Substitutions in a nanobody designed against a DUF3365 domain-containing protein

Target, from a Gammaproteobacteria bacterium: MSLKRAAQLAGIAAILALSGTASAADDPRLLESRSITKFLGSRLQADLKEAISTGGPVAAINVCKDAAPHIAAELSRMSGAKVSRTSLRFRNPRNAPEAWQAVILEEFDARLKSAESTASLEHFEVAADSSARFMKAIPTGPVCLVCHGSDLAPEVRAVLDEHYPYDRARGYELGEIRGAFSINWPAPVED

Starting nanobody: QVQLQESGGGLVQAGGSLRLSCAASGSISSFNSVGWYRQAPGKEREFVATIKSDGSTFYADSVKGRFTISRDNAKNTVYLQMNSLKPEDTAVYYCAVSRQFLALLEEEYDYWGQGTQVTVSS

A model of the two together, with the target as the first chain:
């Protein structure tokens, strides 16, 4: 059982700080974070399936290498937030987690082990300066295994070994948390 | 309640241009996101572009650099300028509005137009 949202807010104050949870639940950046991460996840999954179907499993590597950061950067410009991906077992060093992200990723892993659905694994907090942070777990789906599984095609393995000699993002199983989408929101602008 | 009506569609040869308009029956200034979607025969409706109340824009990769979304809150009208049209741009184009500050998913849009046909011949 995980009380991470309540516990995260309770970490600032006792159980009485759950009133801050209600305030966070009313924050429009929560709905926007869910929209951004669902769109990004769906778009990347569609791009991966298309790349595999037209160019085989090696083409999928280019989606994660080039397209994914590009889409995240465009969503960052559109939203005014910093949209990124992060993982405890990263392939691209740019996806290495900051300390706060690592804590939340470990908490997602713990919540998953306690039988929570990966669909419910998200985190949202509003800081004292009114900035906000959001993370949404990325589960390992079937298309992810093409590049992140245990039985990589030889041509995929060769490309990954060449471009990512320190790769830590192999050997995932279906349903395992591959990483998270991460969004840093600035404080709302007063008019 | 807002009603949306698209216009400006039609038949155009590849490489040509069209400007779609979406007229709203009410004020669009209270809608933070305005978007265009399209649906080709036998395919699911897909995202084309969105523009927020602050003027920032986001485009599908397949149209980026060729299409420009804009909004004129005073005229309650949204535009989609489509340049360098390709046969794969053939679809019914729908405009939609959302009260969400950022709406990227089809289900997040509150009101939809009836659509206008764009056909690009090779």
């Amino acid at each position: 059982m995980s009380l991470k949202r309540a516990a995260q807010l309770a970490g600032i104050a006792a159980i009485l700080a759950l009133s801050g949870t209600a305030s966070a639940a009313d924050d429009p950046r929560l709905l926007e974070s869910r929209s951004i991460t669902k769109f990004l996840g769906s778009r990347l999954q569609a791009d991966l399936k298309e790349a595999i179907s037209t160019g085989g499993p090696v083409a999928a590597i280019n989606v994660c290498k080039d397209a994914a950061p590009h889409i995240a950067a465009e969503l960052s410009r559109m939203s005014g937030a910093k949209v990124s991906r992060t993982s405890l077992r990263f392939r691209n060093p740019r996806n290495a987690p900051e300390a706060w992200q690592a804590v939340i990723l470990e908490e997602f892993d713990a919540r998953l082990k306690s039988a929570e659905s990966t669909a419910s694994l998200e985190h949202f907090e509003v800081a004292a300066d009114s900035s906000a942070r959001f993370m949404k777990a990325i589960p390992t789906g079937p298309v992810c295994l093409v590049c992140h599984g245990s039985d990589l095609a030889p041509e995929v393995r060769a490309v990954l070994d060449e471009h990512y000699p320190y790769d830590r993002a192999r050997g995932y199983e279906l349903g395992e948390i591959r990483g998270a989408f991460s969004i840093n929101w600035p404080a709302p602008v007063e008019d | 309640q807002v009603q949306l009506q698209e216009s400006g569609g039609g038949l155009v040869q590849a490489g040509g241009s069209l400007r779609l308009s979406c007229a709203a029956s009410g004020s669009i200034s209270s809608f933070n996101s305005v978007g265009w979607y399209r649906q080709a025969p036998g395919k699911e409706r897909e995202f084309v572009a969105t523009i927020k109340s602050d003027g920032s824009t986001f485009y599908a990769d397949s149209v980026k650099g060729r299409f420009t979304i804009s909004r004129d809150n005073a005229k309650n009208t949204v535009y989609l300028q489509m340049n360098s049209l390709k046969p794969e741009d053939t679809a019914v184009y729908y405009c939609a509005v959302s009260r969400q500050f950022l709406a990227l998913l089809e289900e997040e849009y509150d009101y939809w137009g009836q659509g206008t046909q764009v056909t690009v011949s090779s």

Residues are numbered sequentially along each chain, without an antibody numbering scheme. The site was a helical surface of the target, with hydrophobic I36, F39, L75 and M78 among polar and charged residues such as E32, S35, K38, R43 and E74. The starting nanobody engaged it through CDR2, CDR3 and the framework residues D61 and K64, which formed salt bridges with target R43 and E74, respectively. All structures and binding outcomes were computed, not measured. Each mutant was made from the best design so far and compared with it.

L104→S, in CDR3, was predicted to be severely damaging. The leucine had lain against target I36 and F39, with its backbone hydrogen-bonded to target S35. The mutant could not be placed reliably on the target, probably because a small polar serine cannot cover that hydrophobic patch.

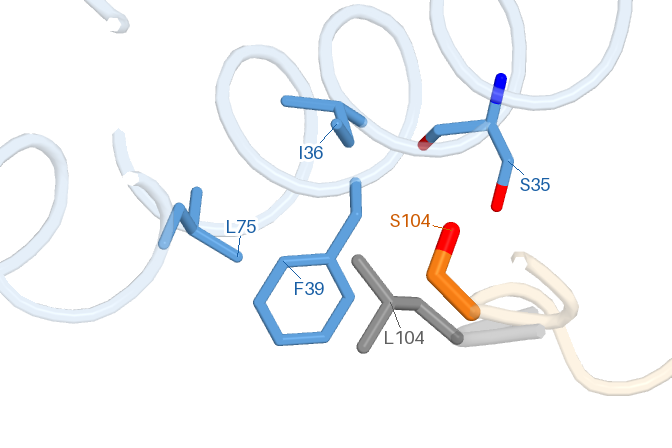
L104→S laid onto the earlier pose near target S35, I36, F39 and L75, with the old side chain gray, the new one orange and target residues blue. These views use one predicted model apiece and draw its polar contacts as dashes; the description keeps to bonds found in a majority of the models.

F58→L, in CDR2, raised predicted affinity and was kept. The phenylalanine had contacted target F39, E74, L75 and M78, and leucine retained all but L75. Elsewhere, nanobody L104 lost its backbone hydrogen bond to target S35, and E108 lost some contact with that serine. The contacts alone did not explain the gain, although a smaller hydrophobic side chain may fit more easily here.

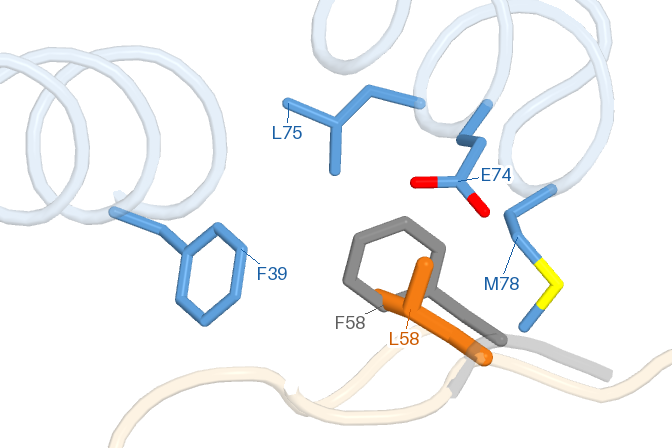
F58→L with target F39, E74, L75 and M78.

E108→D, in CDR3, outperformed the best design so far in silico and was carried forward. Both residues hydrogen-bonded to target S35. Aspartate is shorter and less flexible, so it may make the same bond at a lower cost in freedom of movement.

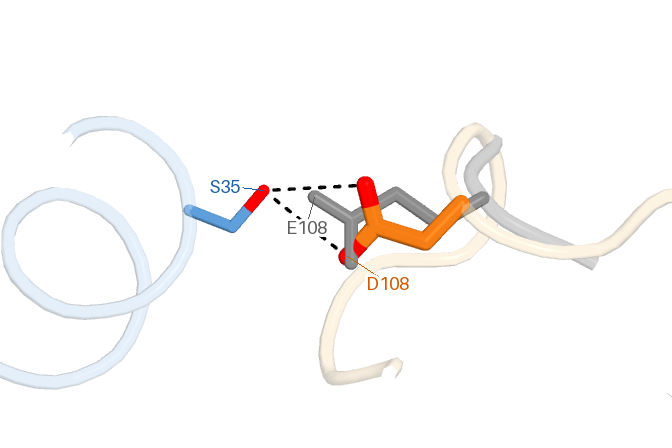
E108→D with target S35.

L102→W + L104→S was predicted to destabilize the complex greatly. These CDR3 leucines had covered neighboring parts of the target, L102 at M78 and S79, and L104 at I36, F39 and L75. No dependable binding mode emerged for the mutant. Since L104→S had been similarly harmful alone, the effect of the tryptophan could not be judged.

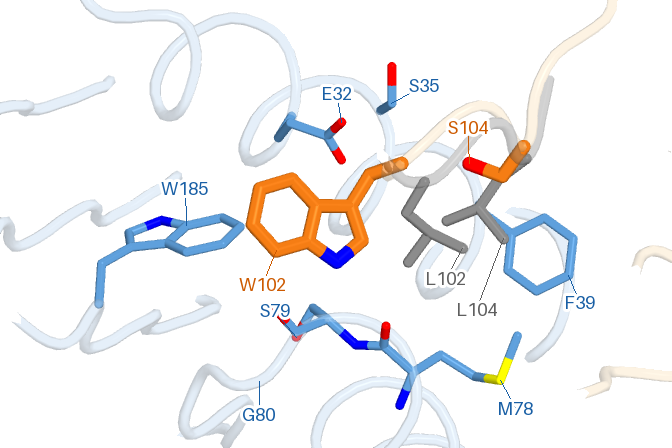
L102→W + L104→S laid onto the earlier pose, with target E32, S35, F39, M78, S79, G80 and W185.

With T50→D, in CDR2, predicted affinity fell sharply. The threonine had only grazed target M78, yet the mutant's position on the target became uncertain. A carboxylate beside methionine would probably lose water without gaining a charged partner, so even a marginal contact may restrict which residues fit.

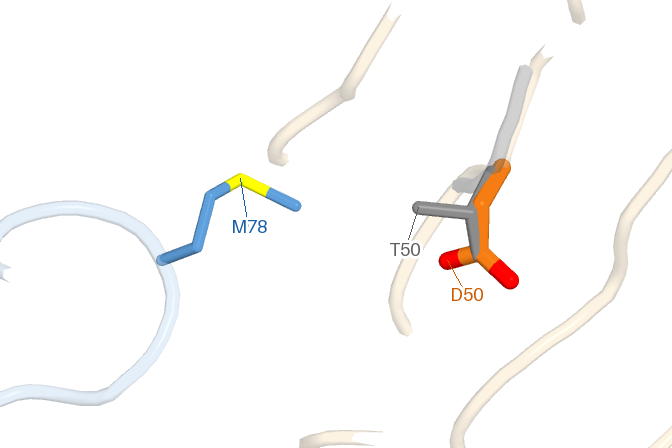
T50→D laid onto the earlier pose, with target M78.

L102→V + L105→A underperformed in silico. Valine kept the backbone hydrogen bond to target E32 and the contacts with M78 and S79, and added contacts with E32 and I36. Nanobody L105 had rested against target S35, K38 and F39, whereas alanine only brushed the first two. Nanobody T57 also lost its backbone hydrogen bond to target R77, while L104 regained its bond to S35 and exchanged target L75 for M78. Reduced cover of F39 was a plausible cause, but neither substitution was tested alone.

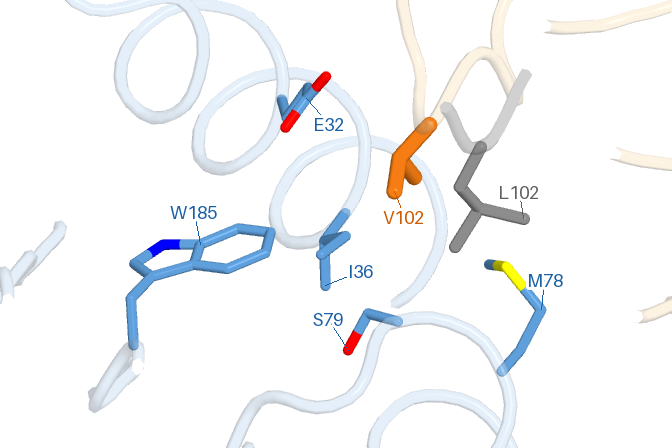
The L102→V substitution with target E32, I36, M78, S79 and W185.

L102→F was predicted to be highly damaging. Phenylalanine preserved the leucine's interactions and added contacts with target E32, I36 and L75, but nanobody L104 lost contact with L75. The ring may have crowded its neighbor in a space better suited to an aliphatic side chain. Touching more of the target did not make a better design.

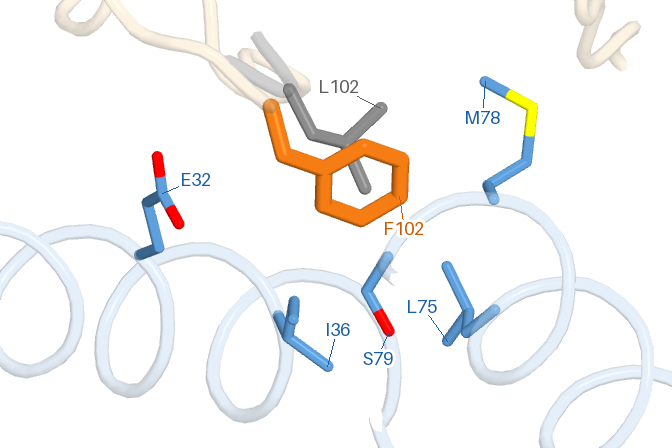
L102→F with target E32, I36, L75, M78 and S79.

L104→I + L105→V lowered predicted affinity. Isoleucine stayed against target I36 and F39 but exchanged L75 for S35, and valine met the same target residues as L105 had. Both replacements branch close to the backbone, which may limit their reach or alter the loop's shape. Their separate effects were unresolved.

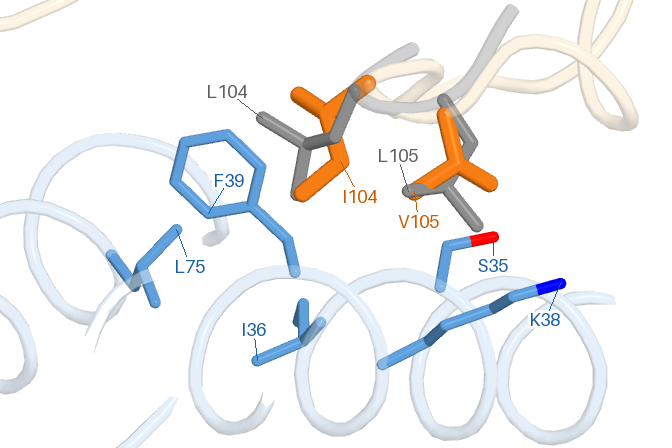
L104→I + L105→V with target S35, I36, K38, F39 and L75.

S56→R + L58→N, both in CDR2, underperformed by a wide margin in silico. Arginine, like serine, only skimmed target R77 and M78, while asparagine retained none of the leucine's hold on F39, E74 and M78. Nanobody F47 lost contact with target F39, and K52 lost both its side-chain contact with M78 and its hydrogen bond to that residue's backbone. Nanobody Q100 gained a bond to target S35. The pattern suggested that a polar residue at 58 loosened this hydrophobic cluster, although that substitution was not isolated.

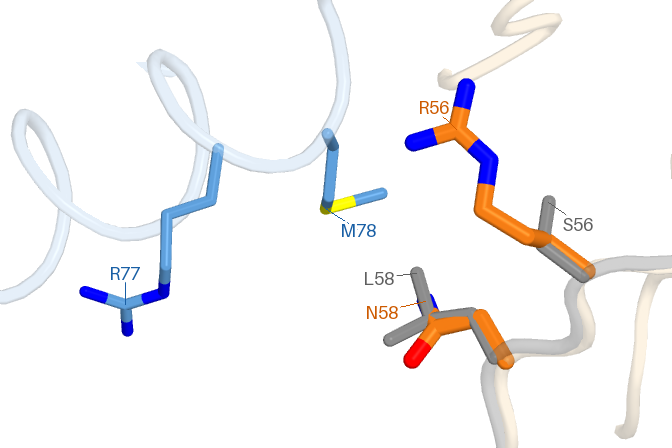
S56→R + L58→N with target R77 and M78, the old binder laid onto the new pose.

K52→S + L105→V was predicted to destabilize the complex. In CDR2, the long lysine had lain along target M78 and hydrogen-bonded to its backbone, whereas serine hardly reached it. Valine kept target K38 and F39 but lost S35. Nanobody T57 lost its bond to target R77, while L102 gained contact with E32 and L104 regained its bond to S35. Either shortened side chain could have been responsible for the decline.

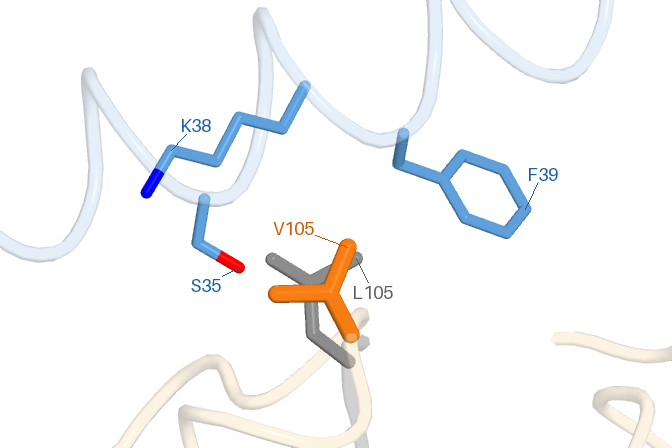
The L105→V substitution with target S35, K38 and F39.

For D108→N, predicted affinity fell. The hydrogen bond to target S35 survived, so the contacts offered no direct explanation. The neutral amide may be a weaker acceptor than the carboxylate, or the negative charge may be useful on a surface that includes target K38.

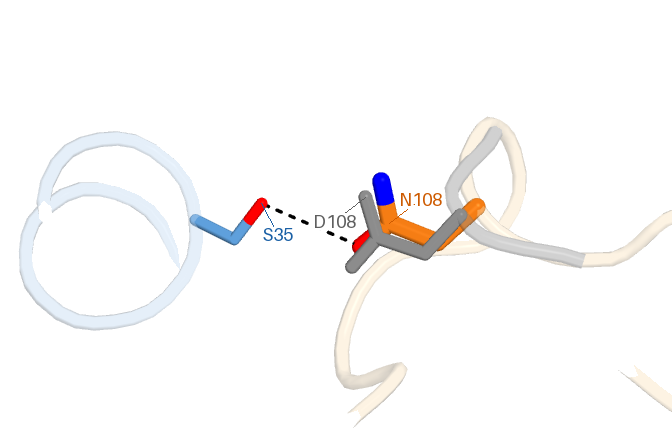
D108→N with target S35.

S56→K + F101→P was predicted to be advantageous and became the best design so far. Where serine had made only glancing contact, lysine hydrogen-bonded to the backbone of target R77 and lay against M78. In CDR3, proline gave up the phenylalanine's backbone hydrogen bond to target E32 and most of its contact there. The lysine's new interactions offered the simplest explanation, but proline may also have stiffened the loop helpfully.

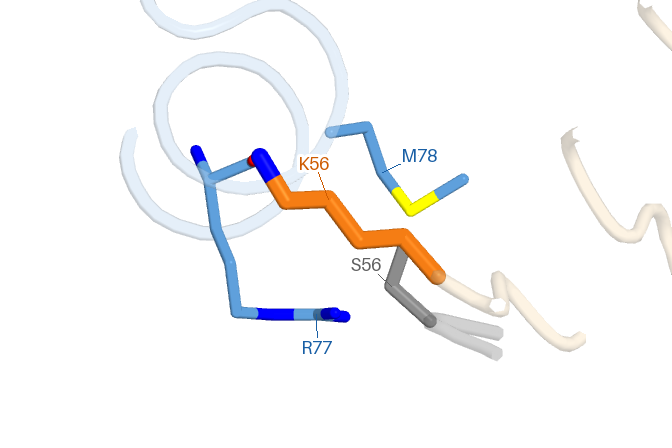
The S56→K substitution with target R77 and M78.

L105→W underperformed in silico. Tryptophan retained target S35, K38 and F39, reached S42 and hydrogen-bonded to the S35 backbone. However, nanobody F47 lost contact with target F39. As at position 102, a bulky ring may have gained its contacts at a neighbor's expense.

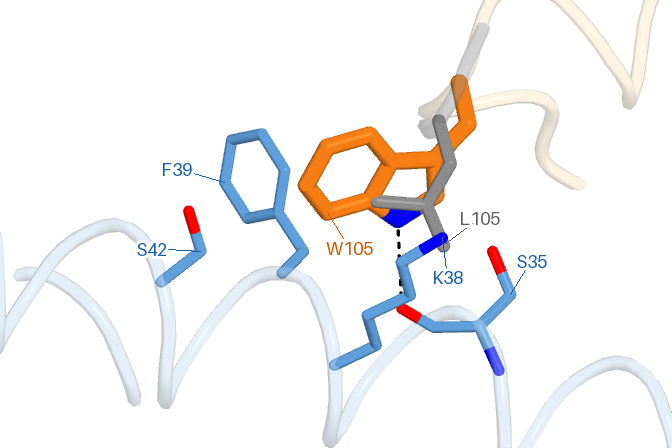
L105→W with target S35, K38, F39 and S42.

K56→V reduced predicted affinity. Valine still met target M78 but could not hydrogen-bond to the R77 backbone. This suggested that the lysine contributed through its charged tip, beyond simple hydrophobic contact.

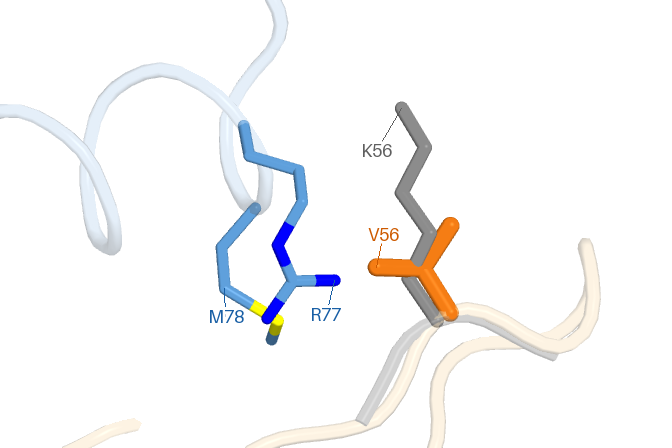
K56→V with target R77 and M78.

K56→R was predicted to be tolerated, with essentially no change, and lysine was retained. Arginine kept the M78 contact and hydrogen-bonded to the backbones of both target R77 and M78. Either long, basic side chain appeared adequate, which also pointed to L58→N as the likelier cause of the loss in S56→R + L58→N.

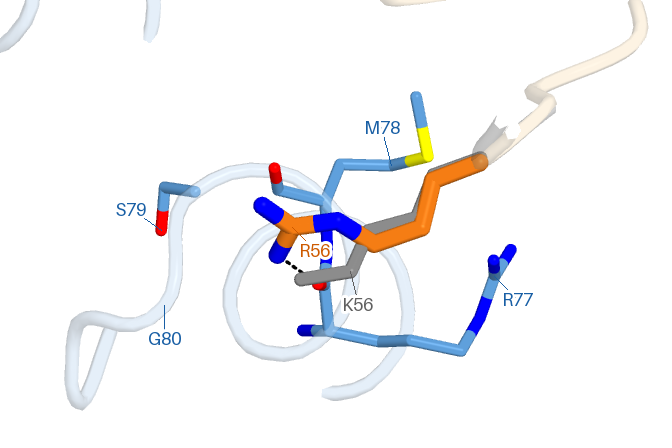
K56→R with target R77, M78, S79 and G80.

Q100→R + E106→P, both in CDR3, was predicted to stabilize the complex and was kept. Glutamine had been at the fringe of target S35. Arginine hydrogen-bonded to it, formed a salt bridge with target E32, and lay against L31 while bonding to its backbone. Neither residue at 106 contacted the target consistently. The arginine's network was the more evident explanation, but an effect of proline on loop shape could not be excluded.

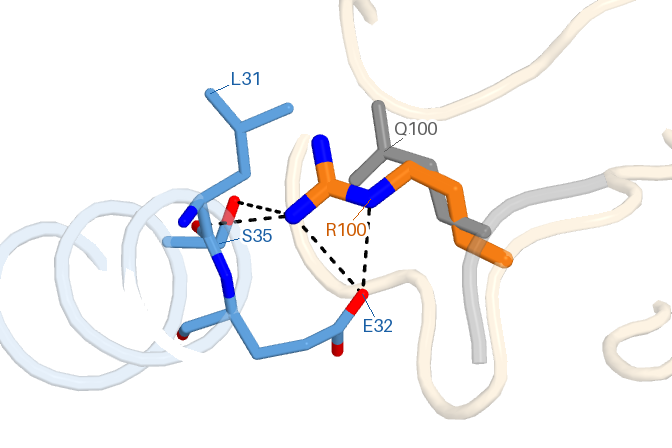
The Q100→R substitution with target L31, E32 and S35.

P101→Q left predicted affinity about the same and was not adopted. Proline, which by then rested against target E32, gave way to a residue whose backbone hydrogen-bonded to that glutamate. The two interactions appeared roughly interchangeable.

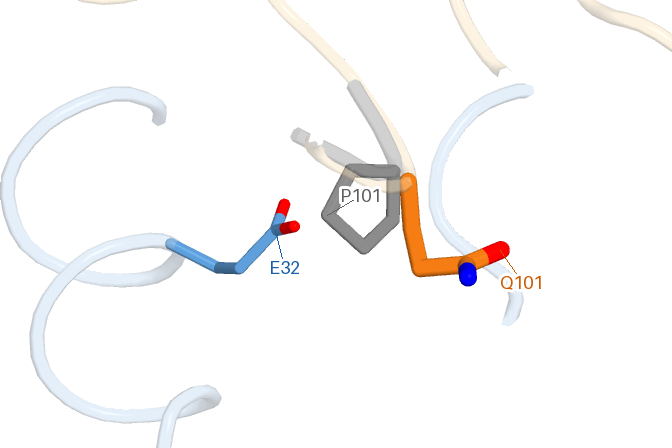
P101→Q with target E32.

The best design overall carried S56→K + F58→L + Q100→R + F101→P + E106→P + E108→D. It far outperformed the starting nanobody in silico, and its interface was predicted with confidence.

Final nanobody: QVQLQESGGGLVQAGGSLRLSCAASGSISSFNSVGWYRQAPGKEREFVATIKSDGKTLYADSVKGRFTISRDNAKNTVYLQMNSLKPEDTAVYYCAVSRRPLALLPEDYDYWGQGTQVTVSS

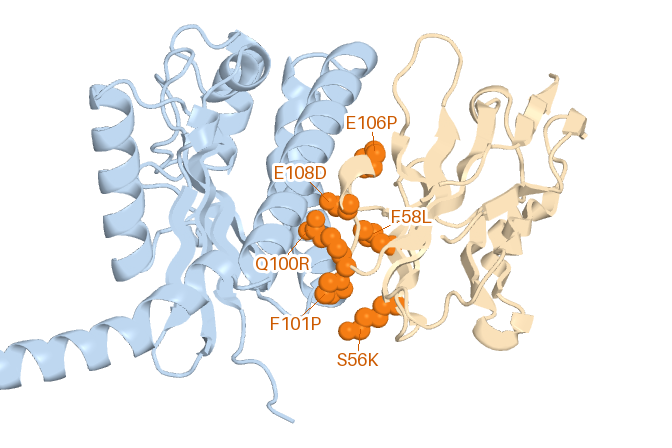
The final complex, with the target pale blue, the nanobody pale orange and side chains that differ from the start shown as orange spheres.

Overall, the predictions favored medium-sized aliphatic side chains over the target's hydrophobic patch of I36, F39, L75 and M78. Leucine did best among the residues tried at nanobody positions 58, 102, 104 and 105, with framework F47 also covering target F39. Around this core, the predictions favored long, basic residues reaching the target backbone at R77 and M78, with lysine or arginine at 56 and probably lysine at 52. The best design also placed arginine at 100 against target E32, and aspartate at 108 did better beside target S35 than glutamate or asparagine. Salt bridges from nanobody D61, K64 and E107 to target R43, E74 and K38 were present in both the starting and final designs but were not tested. Position 101 accepted either proline or glutamine.

The predictions disfavored serine at 104, aspartate at 50, valine at 56 and aromatic rings at 102 or 105. Combinations that made 58 polar or shortened 52 or 105 also fared poorly. Added contacts were an unreliable guide, particularly when a neighboring nanobody residue lost its own.